User: My starting design is an 81-residue minibinder against a phage tail assembly protein from Arcobacteraceae. How does it sit?

Target: MSNTVKLKAKLDDVIIELEGELKVGGKPVSKIIMRQPLIKDIKLVNHIEDEIENNATLIANLTGHTVEEIESLPTHIFEALIEGLQSFQSSKEVMS

Starting design: LYELMVRELRTLIYLLERARTRRMERQLIRFGRRMMRIMRRIMRAEEGGETEETERLEDQMLVLIQDIRTNVFAIRRELNQ

Co-folded model of the target and the binder:
């Protein structure tokens, strides 16, 4: 069972479940769902020089939230989303 | 695309000079090697006039550059702890 968590993130959406009543855009949110990025998603943000804004904008597009909403998240939630982006990177890259 | 590659390579070198752990060092070196490998494949495809292969490889480079930018965020935060 524990091995399927890594494979699930590789094959499916990343789901971050929030404890408590975190509000995103003034609305209570219990989870954030992030789909796998497509090359066109990357092309939409490749011009952004600031790494935080670059990642936040990509995450916003993948989650259906606004950049302001993503940048207003508690830092540990934002870091979990960054880890989610890292999980989409190929497992073959882990071996090289 | 070239300007993005140069910027990220400079960032990788900067962080490599400041790496505090072997894990961080290996990760940064691996990214650099992957960039160089794809770049060499692009050069070879361009020399052979393989337009579709060149475009495919440039897309792979864009994906790699985004992977680097995501991991660099995590590395910078770790270095600031």
């Amino acid at each position: 069972m524990s091995n399927t968590v890594k494979l699930k993130a590789k094959l499916d959406d990343v789901i971050i479940e929030l404890e408590g009543e975190l509000k995103v855009g003034g609305k209570p949110v219990s989870k954030i769902i992030m789909r796998q990025p497509l090359i066109k998603d990357i092309k939409l943000v490749n011009h952004i020089e600031d790494e935080i804004e670059n990642n936040a904008t990509l995450i916003a597009n993948l989650t259906g939230h606004t950049v302001e909403e993503i940048e207003s998240l508690p830092t540990h939630i934002f870091e979990a989303l960054i880890e989610g982006l890292q999980s989409f990177q190929s497992s073959k890259e882990v071996m090289s | 695309l070239y300007e993005l590659m140069v910027r990220e390579l400079r960032t990788l070198i900067y962080l490599l000079e400041r790496a505090r752990t072997r894990r961080m060092e290996r990760q940064l070196i691996r990214f650099g090697r992957r960039m160089m490998r794809i770049m060499r494949r692009i050069m070879r495809a361009e020399e052979g006039g393989e337009t579709e292969e060149t475009e495919r490889l440039e897309d792979q480079m864009l994906v790699l550059i985004q992977d680097i930018r995501t991991n660099v965020f995590a590395i910078r935060r770790e270095l600031n702890q």

Expert: Mainly on helix 3, whose residues 59 to 77 meet hydrophobic target residues such as I42, I52 and F78 and polar ones such as N54, N55 and Q89. Helix 1 touches the target loop at N46 and E49. All structures and binding changes here are computed, with no measurement to confirm them.

User: Binder V72 rests against target E51. How does V72→A compare with the start in affinity?

Expert: It is predicted to outperform the start and becomes the baseline. A72 only grazes E51, while binder F73 gains a backbone hydrogen bond to that glutamate and binder R76 packs against it. The smaller side chain may let the helix settle closer.

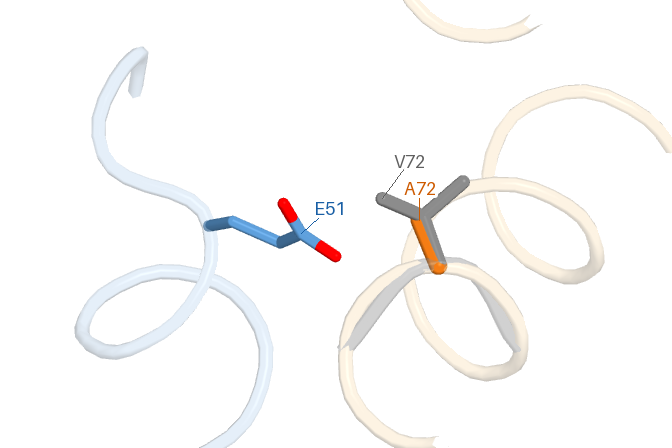
V72→A beside target E51, with the old side chain gray, the new one orange and target residues blue. Throughout, dashed lines are the polar contacts of just the one model drawn; the description keeps to bonds found in a majority of the models.

User: Binder D59 touches target I39 and pairs with K43; binder R69 hydrogen-bonds to the target backbone at N46 and I48. Is D59→Y with R69→H beneficial?

Expert: No, it is predicted to be highly detrimental. Y59 keeps the I39 contact without the salt bridge, and H69 bonds to target N54 instead of the loop. Either loss could be responsible.

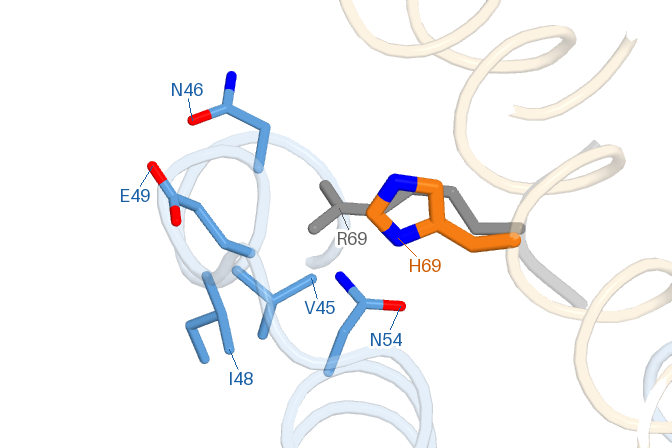
R69→H with target V45, N46, I48, E49 and N54.

User: Binder F73 lies against target E51, I52, F78 and I82. What would you expect F73→N to do to binding?

Expert: Probably weaken it greatly. The model finds no reliable placement for this variant. A small polar amide is likely a poor replacement for a ring covering a mostly hydrophobic patch.

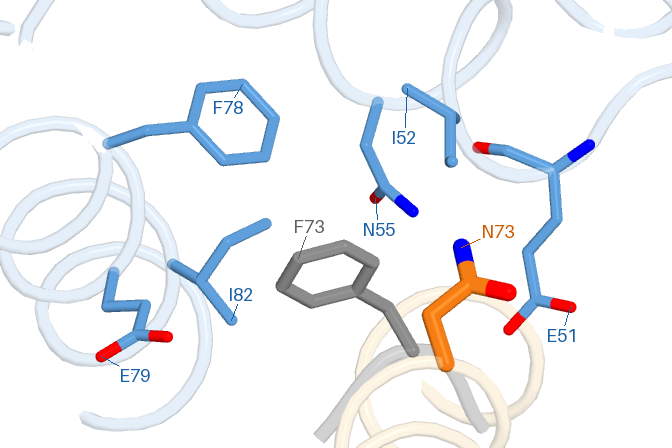
F73→N overlaid on the earlier pose, near target I52, F78 and I82.

User: Binder N71 hydrogen-bonds to target Q89, and binder A72 grazes target E51. State whether N71→E with A72→N is favourable.

Expert: Strongly unfavourable in the prediction. The docking is too uncertain to read contacts, so the new charge at 71 and the added bulk at 72 are both suspects.

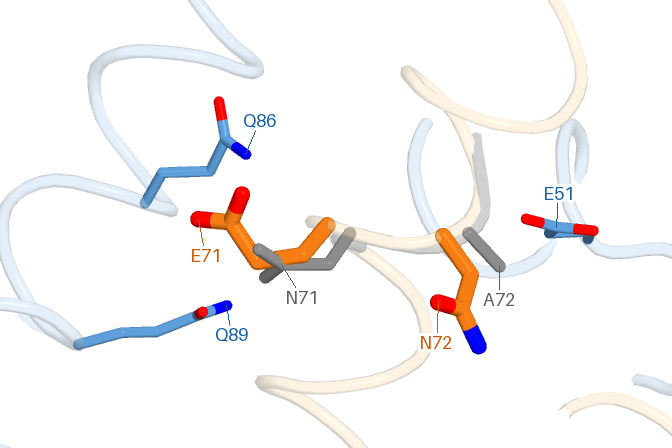
N71→E and A72→N overlaid on the earlier pose, with target E51, Q86 and Q89.

User: Binder T70 hydrogen-bonds to target N55 and touches L85. Before I order T70→Q, does it hurt binding?

Expert: Yes, predicted binding suffers badly, and no dependable pose emerges. Threonine offers a hydroxyl and a methyl in little space, a fit the longer glutamine probably cannot reproduce.

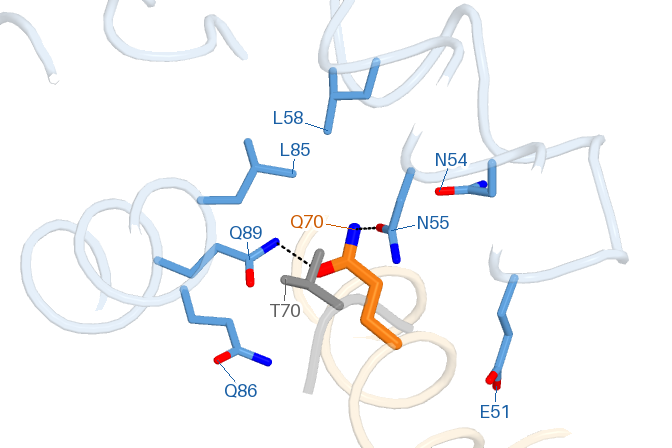
T70→Q among target N54, N55, L58 and L85.

User: Back at binder F73, on target I52, F78 and I82, how does F73→L compare with the baseline?

Expert: Its predicted affinity falls far short, with no trustworthy arrangement of the complex. Hydrophobicity alone seems insufficient; this patch may need the breadth of an aromatic ring.

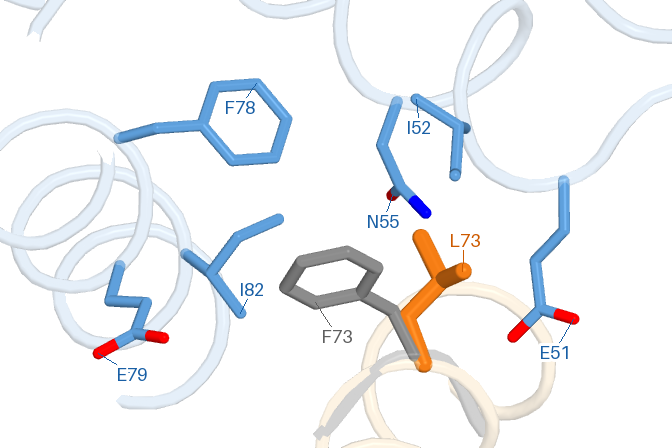
F73→L overlaid on the earlier pose, near target I52, F78 and I82.

User: Binder N71 bonds to target Q89. Can N71→T be regarded as beneficial?

Expert: No, it is predicted to be inconsequential, so N71 stays. Threonine keeps the Q89 hydrogen bond, suggesting that another small, neutral polar residue can do the job.

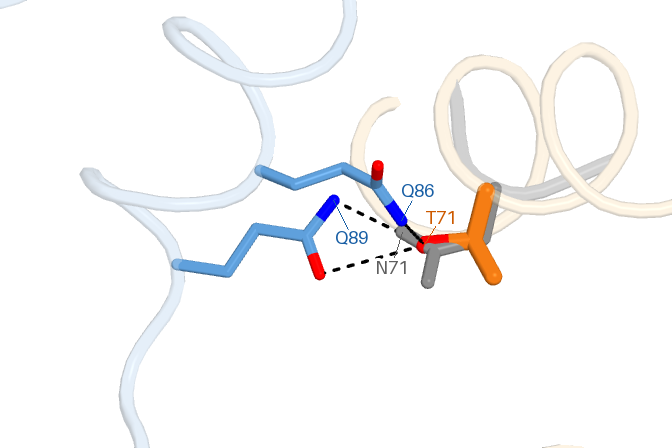
N71→T with target Q86 and Q89.

User: Binder R69 holds the target backbone at N46 and I48, and binder N71 bonds to target Q89. What should R69→K with N71→D do to binding?

Expert: The prediction is a severe weakening. No credible pose shows why, and this variant cannot separate the shorter cation at 69 from the new acid at 71.

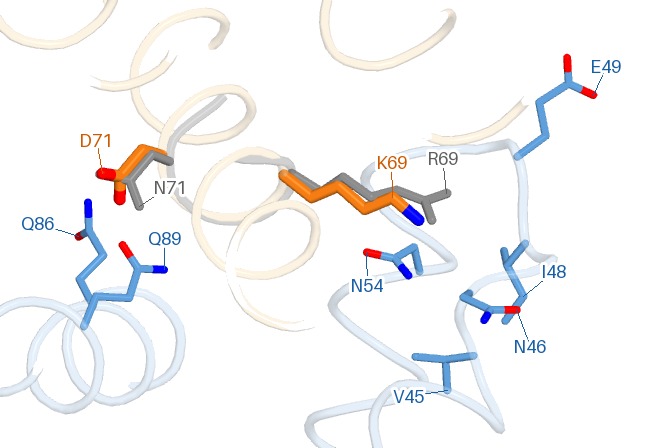
R69→K and N71→D overlaid on the earlier pose, near target N46, I48, Q86 and Q89.

User: Binder A72 skims target E51, and binder F73 covers the hydrophobic patch. Is A72→I with F73→Y favourable or unfavourable?

Expert: Unfavourable, as modelled. Y73 still covers the patch, but I72 presses on E51, and that glutamate loses its backbone bond with binder residue 73 and its packing with binder R76. Bulk at 72 may undo what alanine allowed.

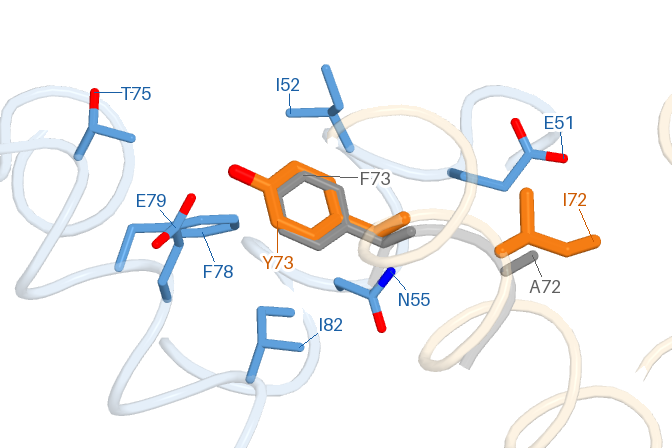
A72→I and F73→Y near target E51, I52, F78 and I82.

User: Binder R69 bonds to the target loop at N46 and I48, while binder A74 just reaches target Q86. Does R69→K with A74→V hurt binding?

Expert: No, it is predicted to help, and both substitutions join the baseline. K69 keeps the I48 backbone bond and leans on target E51, while V74 lightly touches target I82 and Q86. Neither earns the credit alone, but lysine's acceptability here casts suspicion on N71→D in the earlier pair.

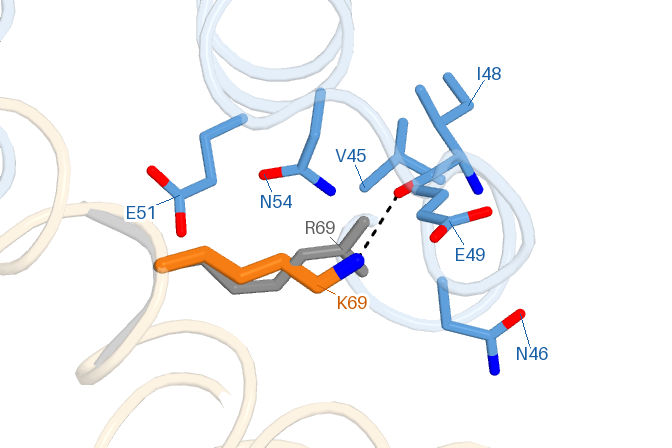
R69→K near target N46, I48, E51 and N54.

User: Binder R7, on helix 1, forms a salt bridge with target E49, and binder N71 bonds to target Q89. How does R7→H with N71→Q compare?

Expert: It falls far short of the baseline in predicted affinity. H7 trades the salt bridge for a bond to the E49 backbone, and Q71 switches to target Q86. Lost charge pairing, the longer amide or both may account for it.

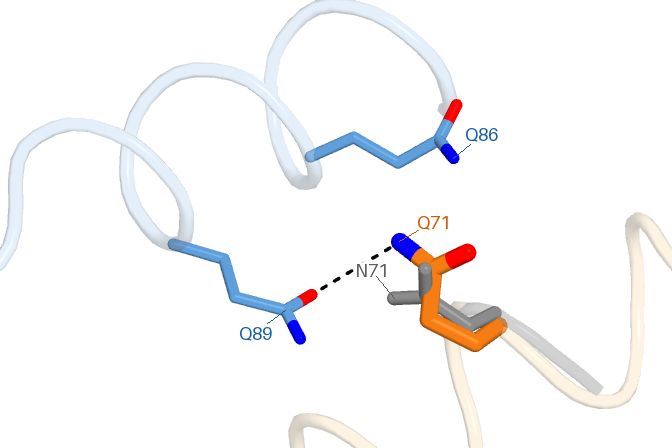
N71→Q with target Q86 and Q89.

User: Binder A72 has only slight contact with target E51. Is A72→P beneficial?

Expert: No, it is computed to be very detrimental, leaving the binder's placement unresolved. Proline lacks a backbone NH and probably distorts helix 3 amid its main contacts.

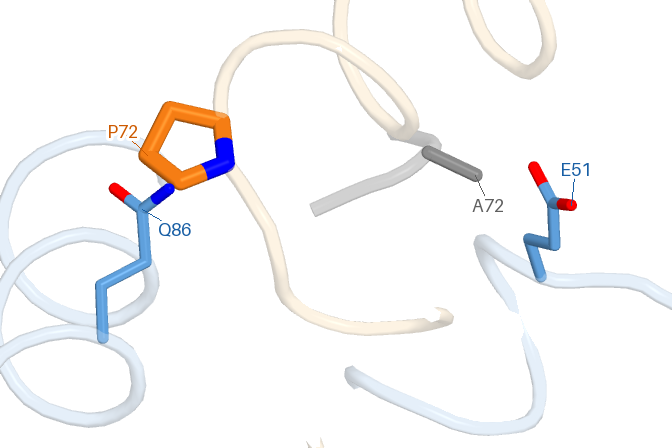
A72→P overlaid on the earlier pose, with target E51 and Q86.

User: Binder F73 still covers target I52, F78 and I82. What do you expect F73→Y alone to do to binding?

Expert: Probably nothing, so F73 stays. Tyrosine meets the same residues, which supports the need for a ring and points to A72→I as the likelier problem in their pairing.

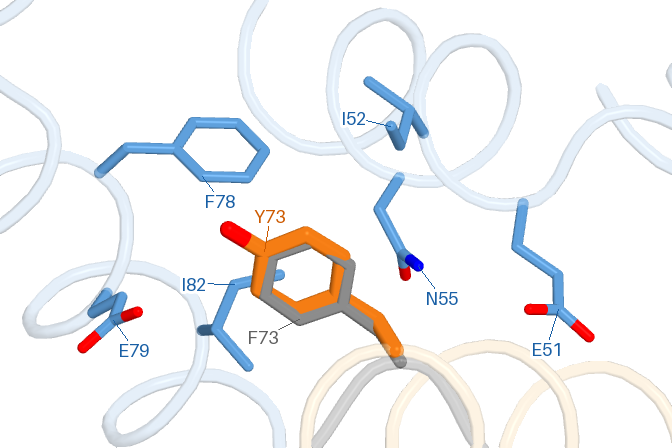
F73→Y near target I52, F78 and I82.

User: Binder L62 touches target K43; binder K69 bonds to the target backbone at I48 and lies against E51 and N54. State whether L62→F with K69→L is favourable.

Expert: Predicted to be strongly unfavourable, without a convincing pose. A leucine side chain cannot hydrogen-bond to the loop, and phenylalanine may crowd K43, but their effects cannot be separated.

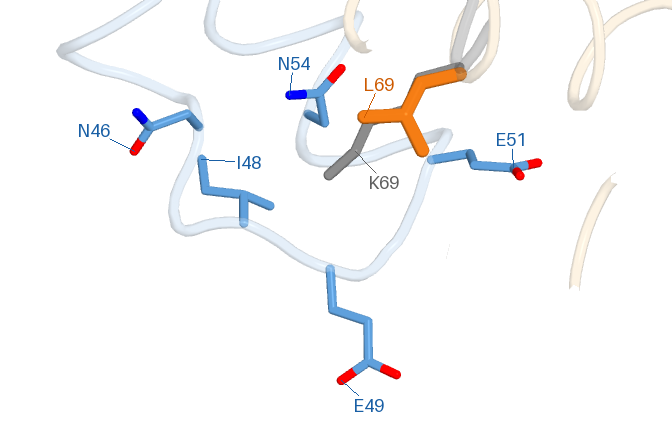
K69→L overlaid on the earlier pose, near target I48, E49, E51 and N54.

User: Binder L4, on helix 1, rests on target N46. Before I order L4→V, does it hurt?

Expert: No, it is essentially neutral in the prediction, and L4 stays. Valine hardly reaches N46, so that contact probably contributes little.

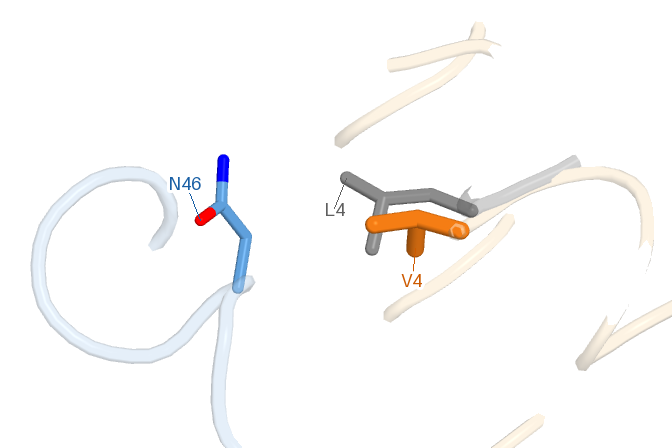
L4→V beside target N46.

User: Binder Q60 has no consistent target contact, and binder D67 touches target Q89. How does Q60→L with D67→Y compare?

Expert: It is predicted to outperform the baseline, and both substitutions are carried forward. L60 meets target E93 and V94. Y67 keeps Q89, adds target V94 and M95, and bonds to the target's S91 backbone. Binder R30 and F31, on helix 2, also reach M95. Together the substitutions seem to give the target's C-terminal segment a hydrophobic surface to lie on.

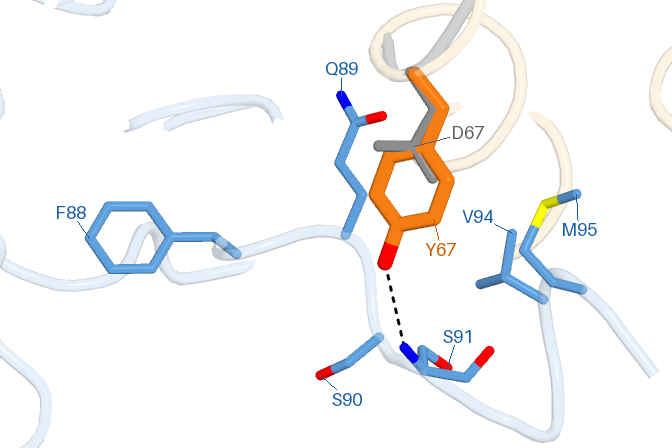
D67→Y near target Q89, S91, V94 and M95.

User: Binder R56 now pairs with target E93, and binder Y67 holds that terminal segment. Is R56→W with Y67→Q beneficial?

Expert: No, it is modelled as highly detrimental. W56 makes no lasting contact, Q67 retains only target Q89, and helix 2 loses contacts with target E93 and M95. The segment probably loosens with both the salt bridge and the ring gone.

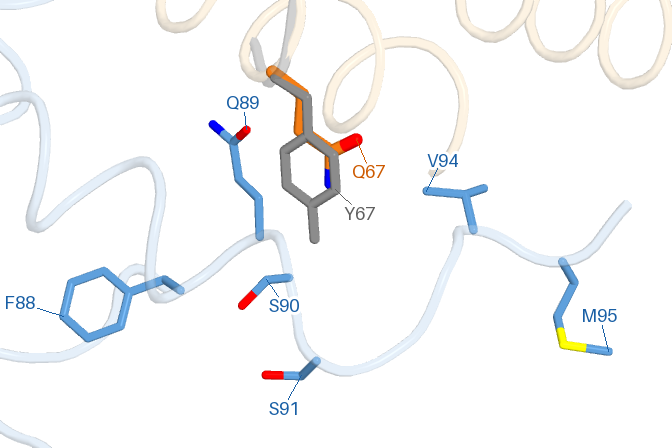
Y67→Q near target Q89, S91, V94 and M95.

User: Binder L64 sits against target V94, and binder V74 brushes target I82 and Q86. What would L64→W with V74→I do to binding?

Expert: It is expected to weaken it sharply. I74 packs more fully on its neighbours, but W64 loses V94, and binder R30 and F31 lose target M95. Tryptophan may displace the terminal segment, though isoleucine could share the blame.

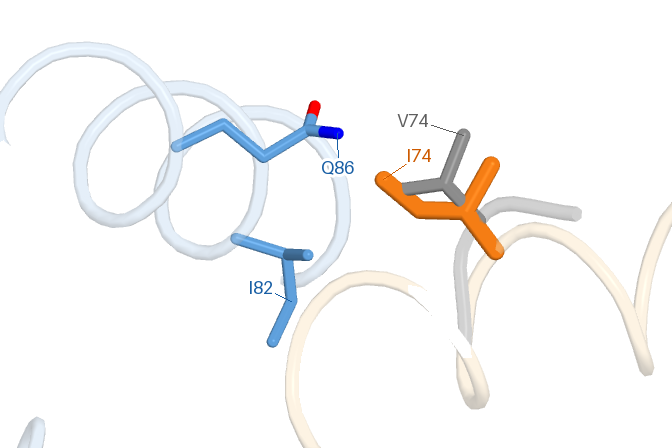
V74→I with target I82 and Q86.

User: On this baseline, binder F73 again contacts target I52, F78 and I82. Is F73→Y favourable or unfavourable here?

Expert: Neither; it looks neutral in the prediction, and F73 is kept. The ring makes the same contacts, and the hydroxyl apparently adds nothing.

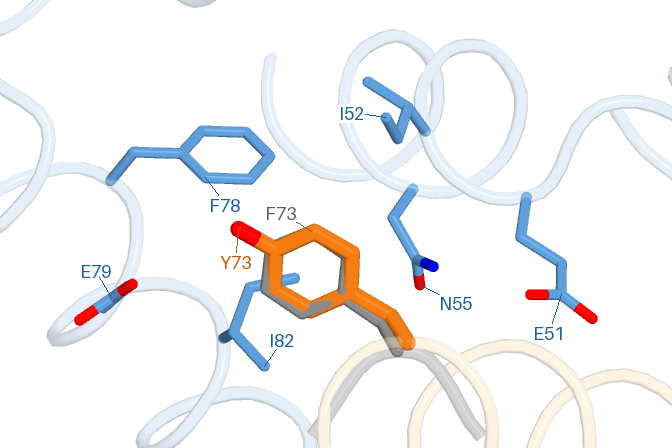
F73→Y among target I52, F78, E79 and I82.

User: Which design is best overall?

Expert: The one carrying Q60→L, D67→Y, R69→K, V72→A and A74→V. Its interface is confidently modelled, and it is predicted to bind far better than the start.

Final design: LYELMVRELRTLIYLLERARTRRMERQLIRFGRRMMRIMRRIMRAEEGGETEETERLEDLMLVLIQYIKTNAFVIRRELNQ

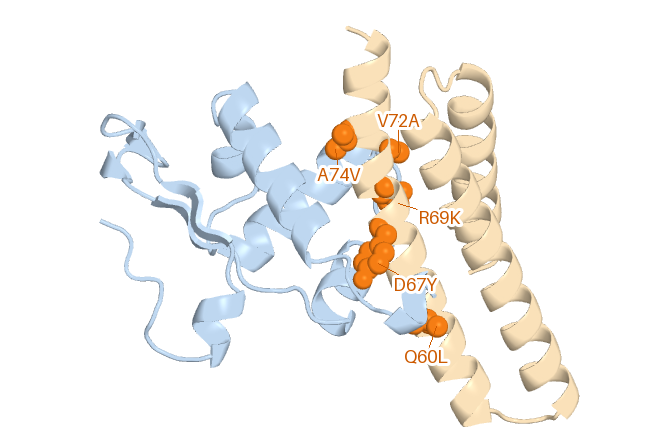
The final complex, with the target pale blue, the binder pale orange and side chains that differ from the start as orange spheres.

User: What does this target want from a binder?

Expert: The predictions favour an aromatic ring, phenylalanine or tyrosine, at binder position 73 over target I52, F78 and I82. Nearby, they favour lysine or arginine at binder 69 to reach the target loop backbone, threonine at 70 for target N55 and L85, a small neutral polar residue at 71 for target Q89, and alanine at 72 beside target E51.

They also favour capturing target E93 to M95 with binder L60, L64 and Y67, supported by helix 2, and keeping the salt bridges from binder R7, R56 and D59 to target E49, E93 and K43, respectively. These preferences, like valine at binder 74, rest on paired substitutions and are less certain individually.

On the binder, the predictions argue against losing the ring at 73, glutamine at 70 and proline at 72. More tentatively, they disfavour acids at 71, bulk at 72, tryptophan at 64 and giving up the positive charge at 69.